# Mutating a minibinder against ribonuclease G

The target is bacterial ribonuclease G.

Target sequence: METVELLVNVTPSETRIALVDTGILKEVHIERQAKRGIVGNIYKGRVTRVLPGMQSAFVDIGLEKAAFLHASDIVSHTECVDENEKKQFIVKDIAELVREGQDIVVQVVKDPLGTKGARLTTDITLPSRYLVFMPENSHVGVSQRIESEEERARLKDLVLPFCDELGGFIIRTAAEGAREEDLLQDAEFFKTLMAQGNGAPRKISNTFNALW

Starting binder: EYRLVARINFRFRGAPIQAKLYRTSSPTYFLRIRITPPKSYTERDRREFLKLLAKSEILRTFFRIFFLVILRLRQ

Modelled complex:
């Protein structure tokens, strides 16, 4: 049985990916960090200041400039639905959502720019070819670019069985017309990886500020 | 020296995959992914499968899921 390896070396300046097939180097790919930015990176940060007047908190994620987390970017299940069935999101006071010294898992939604640090969210998103997985959510959305109501319903029905076990999903535009098998492989990919247990030798809190 | 931080084993499109994440020094990481493609794959299928897995977006998602699994954010 032939074995293939992907060897990925992640440094602050670049990521190097080597494809080795049966001990023979076949391909090398290099991605520069400065060209990519840090959007999408996930950190275990620490809240350093809570700023109620700005409805925000500063979060230390190990970068030179403090990153910030606005109250509206914090996952909340508190929604107010009035008698007219209008869905209103009540943005709680930032001081009710986080506190100084709190460790919090966040994702970068905007790169640092000029004097401003990165913008963060607690609503983690994990993209694949056809799906965006949101472990902190429970809904299935469909890209607005998929216009056919029949196709939207078909895709949603395929993904719904995974939501109760895993969380929320957004079905991406590329899924339109995709084979059922390929779409389900993306969902199974998330299921398999999220189901991995306590195989890690230690907690990754010591690695938070350097994750790719 | 390399320190093993996490290990997962799973199947993707029929191929058994073993992934080991190592840390050498902060913030440097080394990920070793070992894949045993199914016997039914042609040489072309094998190359296309490996190119799909090596796409940087998919690798980023893989790292992020690795990270979330270690943190045990799923209850």
């Amino acid at each position: 049985m032939e074995t293939v390896e992907l060897l990925v070396n992640v440094t602050p300046s670049e990521t190097r990916i080597a494809l080795v097939d049966t001990g023979i180097l076949k391909e090398v790919h290099i991605e520069r960090q400065a060209k990519r930015g840090i959007v999408g990176n996930i950190y275990k940060g620490r809240v350093t200041r809570v700023l109620p007047g700005m409805q925000s908190a500063f979060v230390d994620i190990g970068l030179e400039k403090a990153a910030f987390l606005h109250a509206s970017d914090i996952v909340s299940h508190t929604e107010c639905v009035d008698e007219n069935e209008k869905k209103q999101f009540i943005v709680k006071d930032i001081a009710e959502l986080v506190r100084e010294g709190q460790d919090i898992v966040v994702q970068v939604v905007k790169d640092p720019l000029g004097t401003k640090g990165a913008r963060l969210t607690t609503d983690i998103t994990l993209p694949s070819r056809y799906l965006v997985f949101m472990p902190e959510n429970s809904h299935v959305g469909v890209s607005q670019r998929i216009e056919s109501e029949e196709e939207r319903a078909r895709l949603k029905d395929l993904v719904l069985p995974f939501c109760d076990e895993l969380g929320g999903f957004i079905i991406r535009t590329a899924a339109e017309g995709a084979r059922e098998e390929d779409l389900l492989q993306d969902a199974e990919f998330f299921k398999t990886l999220m189901a991995q247990g306590n195989g890690a030798p230690r907690k990754i809190s010591n690695t938070f500020n350097a994750l790719w | 020296e390399y320190r093993l931080v996490a290990r997962i084993n799973f199947r993707f499109r029929g191929a058994p995959i073993q992934a080991k994440l190592y840390r050498t020094s902060s913030p440097t990481y080394f990920l070793r992914i070992r894949i045993t493609p199914p016997k039914s794959y042609t040489e072309r299928d094998r190359r296309e499968f490996l190119k799909l897995l090596a796409k940087s977006e998919i690798l980023r998602t893989f790292f992020r899921i690795f990270f979330l699994v270690i943190l045990r954010l799923r209850q």

All structures and binding outcomes here come from computation on modelled complexes, not from measurement.

## 1. I58Y

I58Y is predicted to bind much more tightly than the starting binder. In the binder's second helix, I58 has no consistent partner, whereas tyrosine lies against target S128, R129 and F189 and hydrogen-bonds to D186. The ring probably fills unused space while its hydroxyl reaches an acidic partner. This mutant becomes the template, the best design so far, on which further mutations are made and judged.

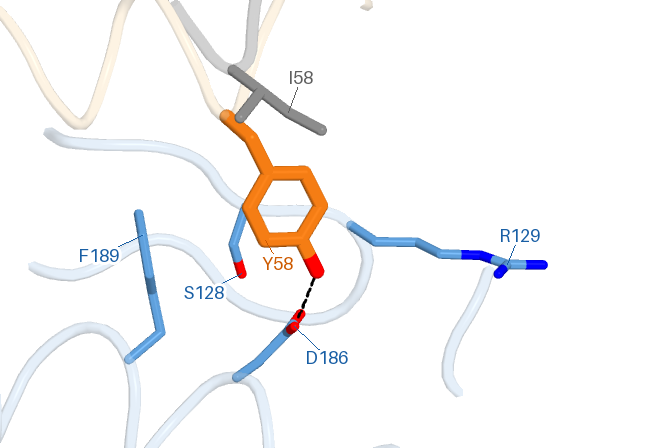
I58Y among target S128, R129, D186 and F189, with the old side chain gray, the new one orange and target residues blue. Only one of the repeated predictions is pictured each time, with dashes for its possible hydrogen bonds; the text goes by what most predictions agree on, which may be fewer bonds.

## 2. L4K/E57S/I65Y/F67L

With L4K/E57S/I65Y/F67L, predicted affinity falls sharply. In the second helix, E57S removes a salt bridge to target R172, and F67L trades packing on target I42 and F208 for a faint touch of I42. Binder Y65 keeps most of isoleucine's hydrophobic neighbours and hydrogen-bonds to the target's L193 backbone, while position 4 stays out of contact. The losses at 57 and 67 are plausible causes, but neither is isolated.

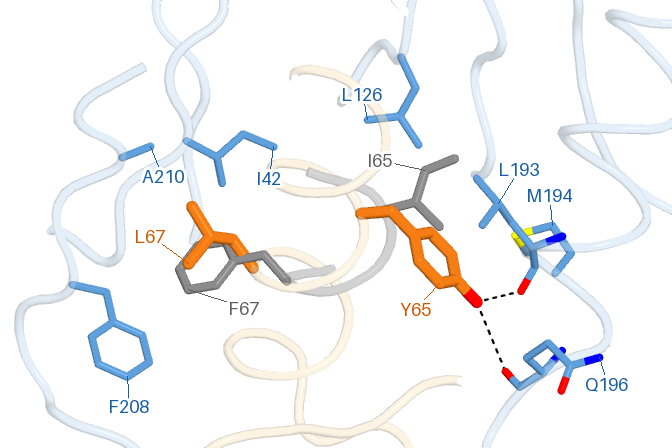
I65Y and F67L near target I42, L126, L193, M194 and F208.

## 3. V5A

V5A is expected to be a weaker binder. The valine, in the binder's first strand, only brushes target K203 and I204, and alanine still brushes I204. Elsewhere, binder L68 leaves target I42, but other contacts form. These changes do not clearly explain the result.

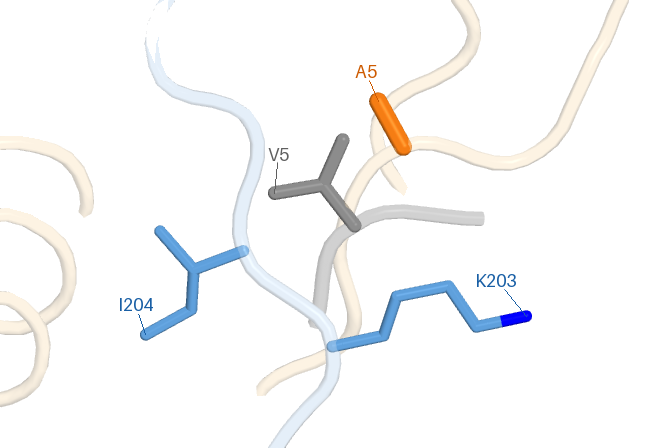
V5A beside target K203 and I204.

## 4. R7F/L53Q/R60K/F63L

The mutant R7F/L53Q/R60K/F63L is predicted to bind far more weakly. Binder F7 gains packing on target G199 and P201, Q53 grazes target L6 as leucine did, and K60 preserves the salt bridge to target E31. In the second helix, F63L keeps target W212 but loses V10. Leucine may be too small there, although the other mutations could share the cost.

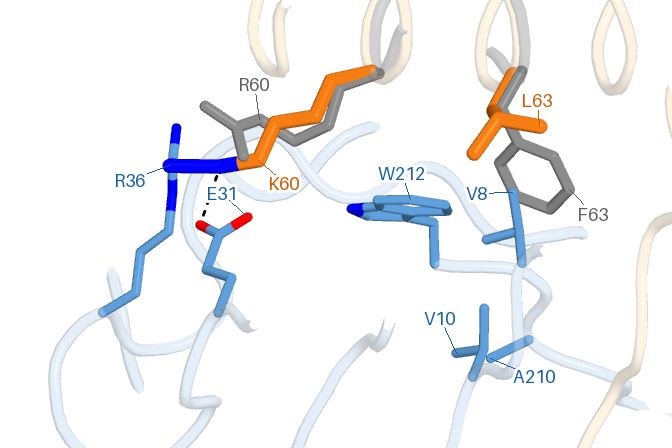
R60K and F63L with target V10, E31 and W212.

## 5. R74Q

R74Q leaves predicted affinity essentially unchanged. At the end of the binder's second helix, arginine has no stable partner in the template, while glutamine rests on target I204. This peripheral contact apparently adds little, and the template keeps R74.

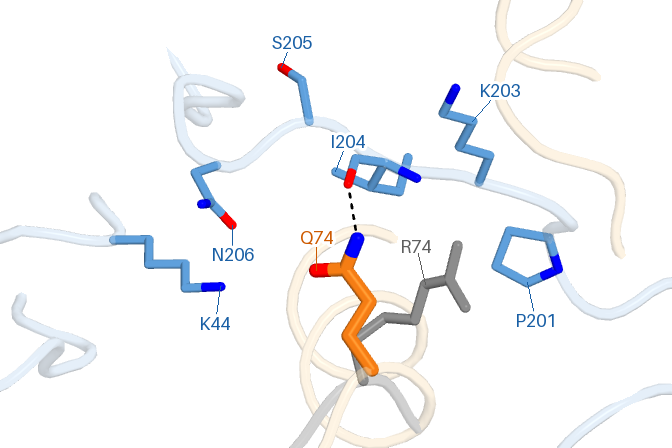
R74Q near target K44 and I204.

## 6. F12E

Predicted affinity drops with F12E. In the binder's first strand, F12 lies against target F189, whereas glutamate only grazes target Q185. A salt bridge from binder R72 to target E136 also disappears. A carboxylate is probably a poor replacement for a ring beside this aromatic surface.

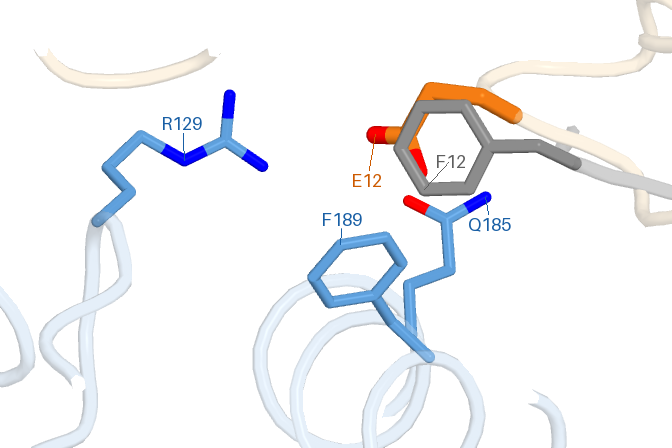
F12E near target Q185 and F189.

## 7. L50R

L50R is predicted to bind more weakly. Leucine in the binder's first helix packs against target V4; arginine instead contacts L19 and forms a salt bridge with D21. Binder R46 already pairs with that aspartate in the template, so the added charge may not repay the lost hydrophobic contact.

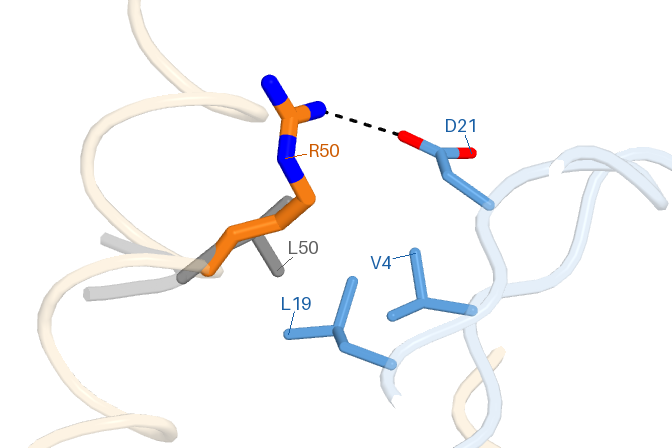
L50R with target V4, L19 and D21.

## 8. R7Q/I35V/L53M/I65E

R7Q/I35V/L53M/I65E is expected to be a much weaker binder, and the modelled complex is too uncertain to show new contacts. In the template, binder R7 and L53 make little or no contact, and I35 pairs its backbone with target V4. Binder I65 sits among target L126, F190, L193 and M194. Burying a charge there is probably costly, but this mutant cannot single out I65E.

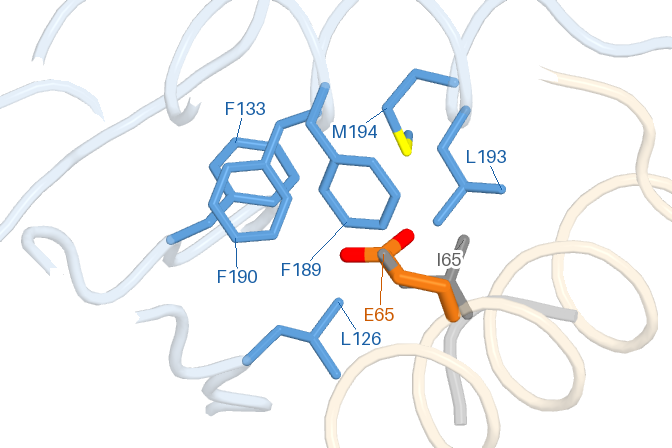
I65E and the site formed by target L126, F190, L193 and M194.

## 9. L59V

L59V lowers predicted affinity. Both side chains, in the binder's second helix, touch target V8, I17 and W212, so no lost partner explains the result. Valine is shorter and less favourable in helices, and may fill the site less well.

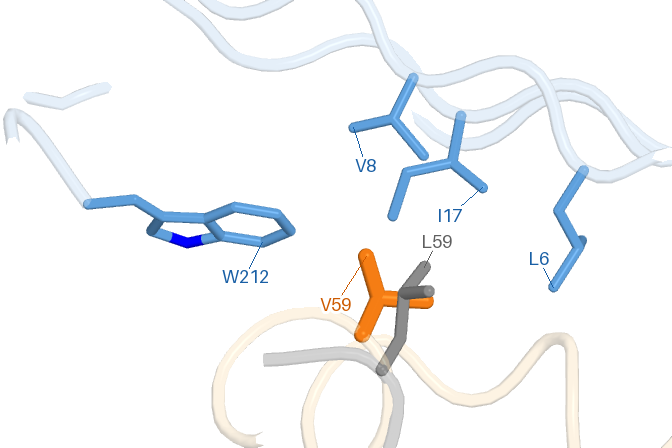
L59V against target V8, I17 and W212.

## 10. L4D/N9S/Y29I/R46K

Predicted affinity falls steeply for L4D/N9S/Y29I/R46K, although the new side chains look well accommodated. In the binder's third strand, I29 keeps the backbone pairing with target V10 and adds packing on F208 and L211. Binder S9 makes a backbone hydrogen bond to target Q196, K46 pairs with target E2 and D21, and position 4 still has no partner. Binder F30 loses target V8 and N9, but the contacts do not account for so large a fall.

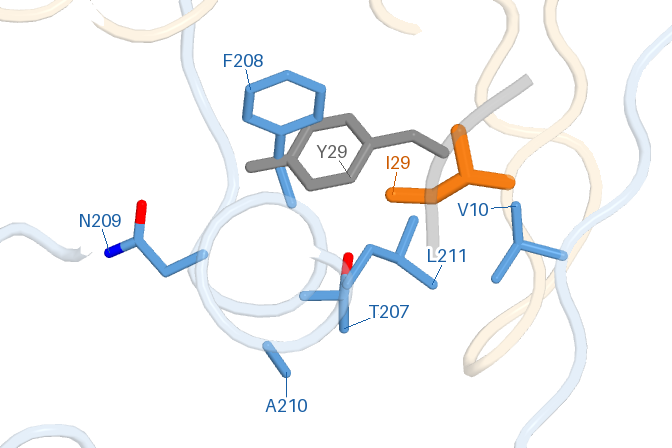
Y29I near target V10, F208 and L211.

## 11. R47D/K51R/I65Y/R74Q

R47D/K51R/I65Y/R74Q is predicted to bind much more tightly and becomes the new template. Two previously unengaged positions in the binder's first helix form salt bridges: D47 with target K26, despite the like charge of target D21 nearby, and R51 with target E27. Binder Y65 covers target L126, L193 and M194 but gives up isoleucine's contact with F190, and Q74 hydrogen-bonds to the target's I204 backbone. The binder also shifts, so that its I8 meets target F189 while its F12 leaves it.

Charge matching is a reasonable explanation, but no mutation can take sole credit. R74Q alone made no predicted difference, and I65Y also appears in mutant 2, which shows how little a combined result says about one member.

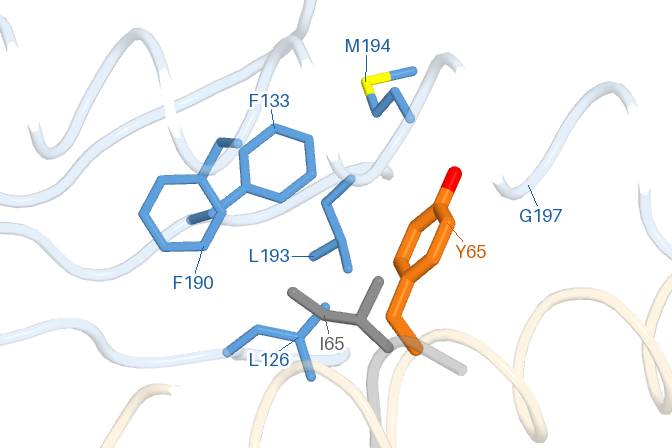
I65Y among target L126, F190, L193 and M194.

## 12. R11P

R11P is expected to be a weaker binder than the new template. Arginine only skims target Q185, and proline only skims T192, so contacts explain little. Proline lacks a backbone NH and restricts the chain, which may distort the binder's first strand.

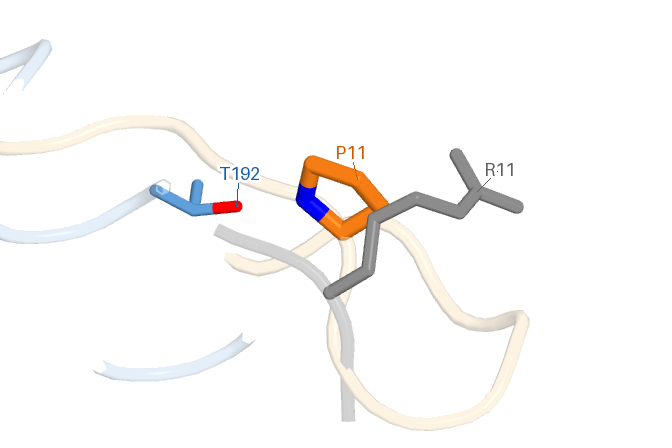
R11P near target T192, with the old binder laid onto the new pose.

## 13. R34W

With R34W, predicted affinity falls sharply. Arginine in the binder's third strand forms a salt bridge with target E5, while tryptophan merely packs against it. Binder I8 also loses target F189 and T192, and I35 loses its packing on target V4. The charge pair probably helps secure the paired strands in a way that bulk cannot.

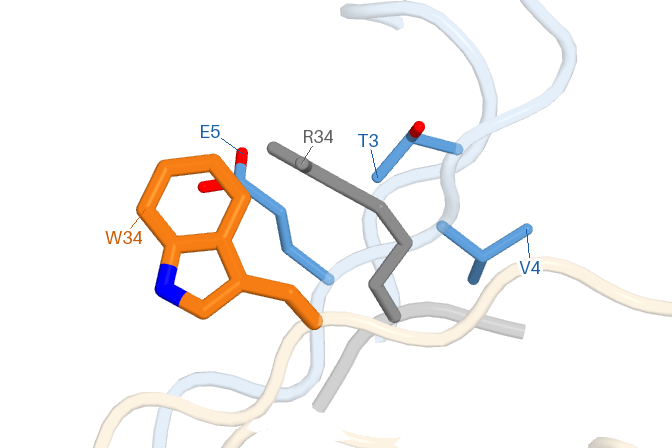
R34W beside target T3, V4 and E5.

## 14. V5I/I8Y/F63L/F67Y

V5I/I8Y/F63L/F67Y is predicted to bind far more weakly, and the binder changes position. F63L gives up target V10, A210 and W212 for a slight contact with V8. F67Y leaves target F208, N209 and A210 for R36 and N41, hydrogen-bonding to R36. In the first strand, I8Y loses target F189 and T192, and V5I has no consistent contact. Losing both phenylalanines' grip on the target's tail probably matters, though the effects cannot be separated.

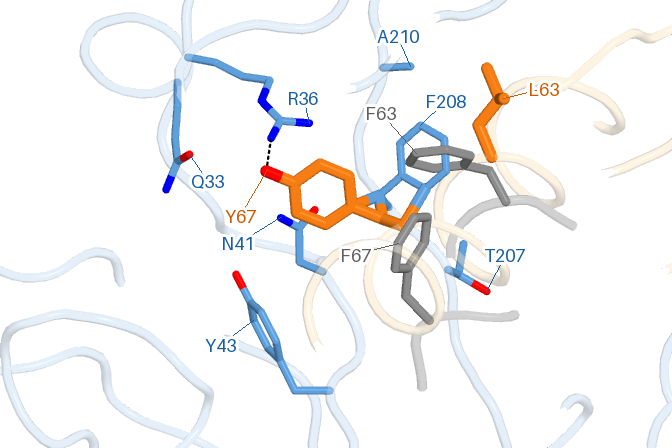
F67Y and F63L near target R36, N41, F208 and A210, with the old binder laid onto the new pose.

## 15. I35D/P37F/R60S/I70M

A large fall in predicted affinity follows I35D/P37F/R60S/I70M, and no reliable binding arrangement emerges. In the template, binder I35 and P37 rest on target V4, R60 pairs with target E31, and I70 packs on target P201 and I204. Aspartate is a poor strand former and serine cannot replace a salt bridge, so several causes are possible.

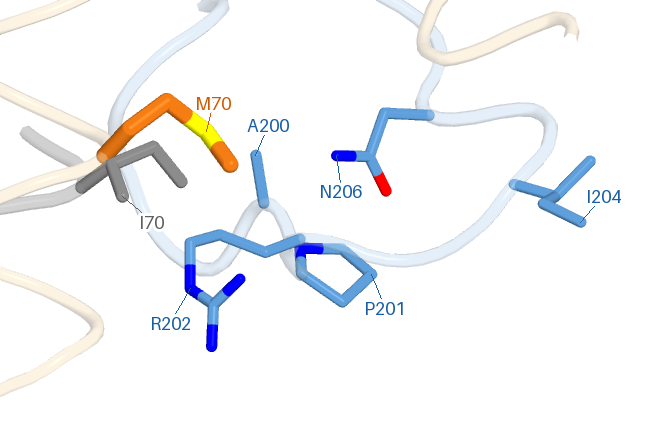
I70M near target P201 and I204.

## 16. V5I/P37R/F67Q/Q75E

V5I/P37R/F67Q/Q75E is expected to be a much weaker binder. In the loop after the third strand, binder R37 gains backbone pairing with target E2 and salt bridges to E2 and D21, but binder D47 loses target K26. F67Q keeps target F208 and hydrogen-bonds to the I42 backbone while losing N209 and A210. Binder positions 5 and 75 remain marginal. The new polar contacts may not make up for the lost ring and charge pair.

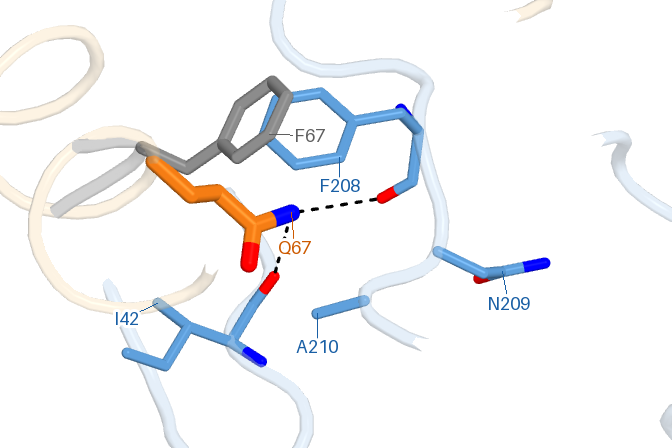
F67Q with target I42, F208, N209 and A210.

## What the predictions favor

The best design overall is mutant 11, which carries R47D/K51R/I58Y/I65Y/R74Q relative to the start.

Final binder: EYRLVARINFRFRGAPIQAKLYRTSSPTYFLRIRITPPKSYTERDRDEFLRLLAKSEYLRTFFRYFFLVILRLQQ

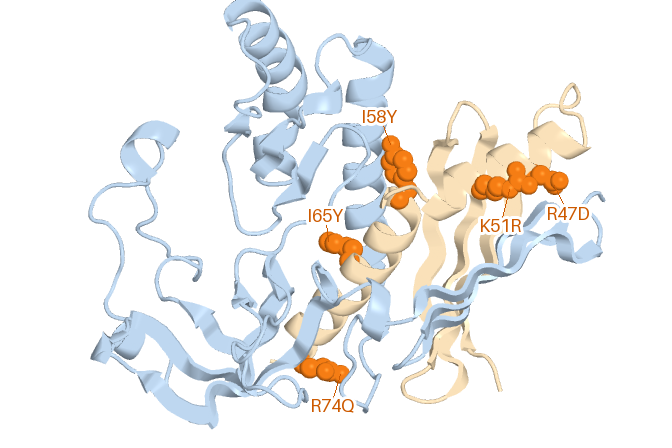
The final complex, with the target pale blue, the binder pale orange and side chains that differ from the start as orange spheres.

The predictions favor a binder whose third strand pairs through Y29, L31, I33 and I35 with target V10, V8, L6 and V4, with arginine at binder position 34 facing target E5. In the first helix, they favor hydrophobic L50 near target V4. Acidic binder D47 opposite target K26 and basic R51 opposite target E27 also fit, although they were only tested in combination.

In the second helix, the clearest single gain is tyrosine at 58, packing on target F189 and hydrogen-bonding to D186. Leucine is preferred to valine at 59. Combined mutants suggest, less firmly, a large uncharged side chain at 65 for target L126, L193 and M194, phenylalanines at 63 and 67 for the tail from F208 to W212, and keeping binder E57 and R60 paired with target R172 and E31.

The changes to avoid are charges replacing hydrophobic residues at binder positions 12 and 50, proline at 11, alanine at 5 and tryptophan at 34. A new salt bridge or hydrogen bond does not by itself raise predicted affinity, especially when existing packing is lost along the way.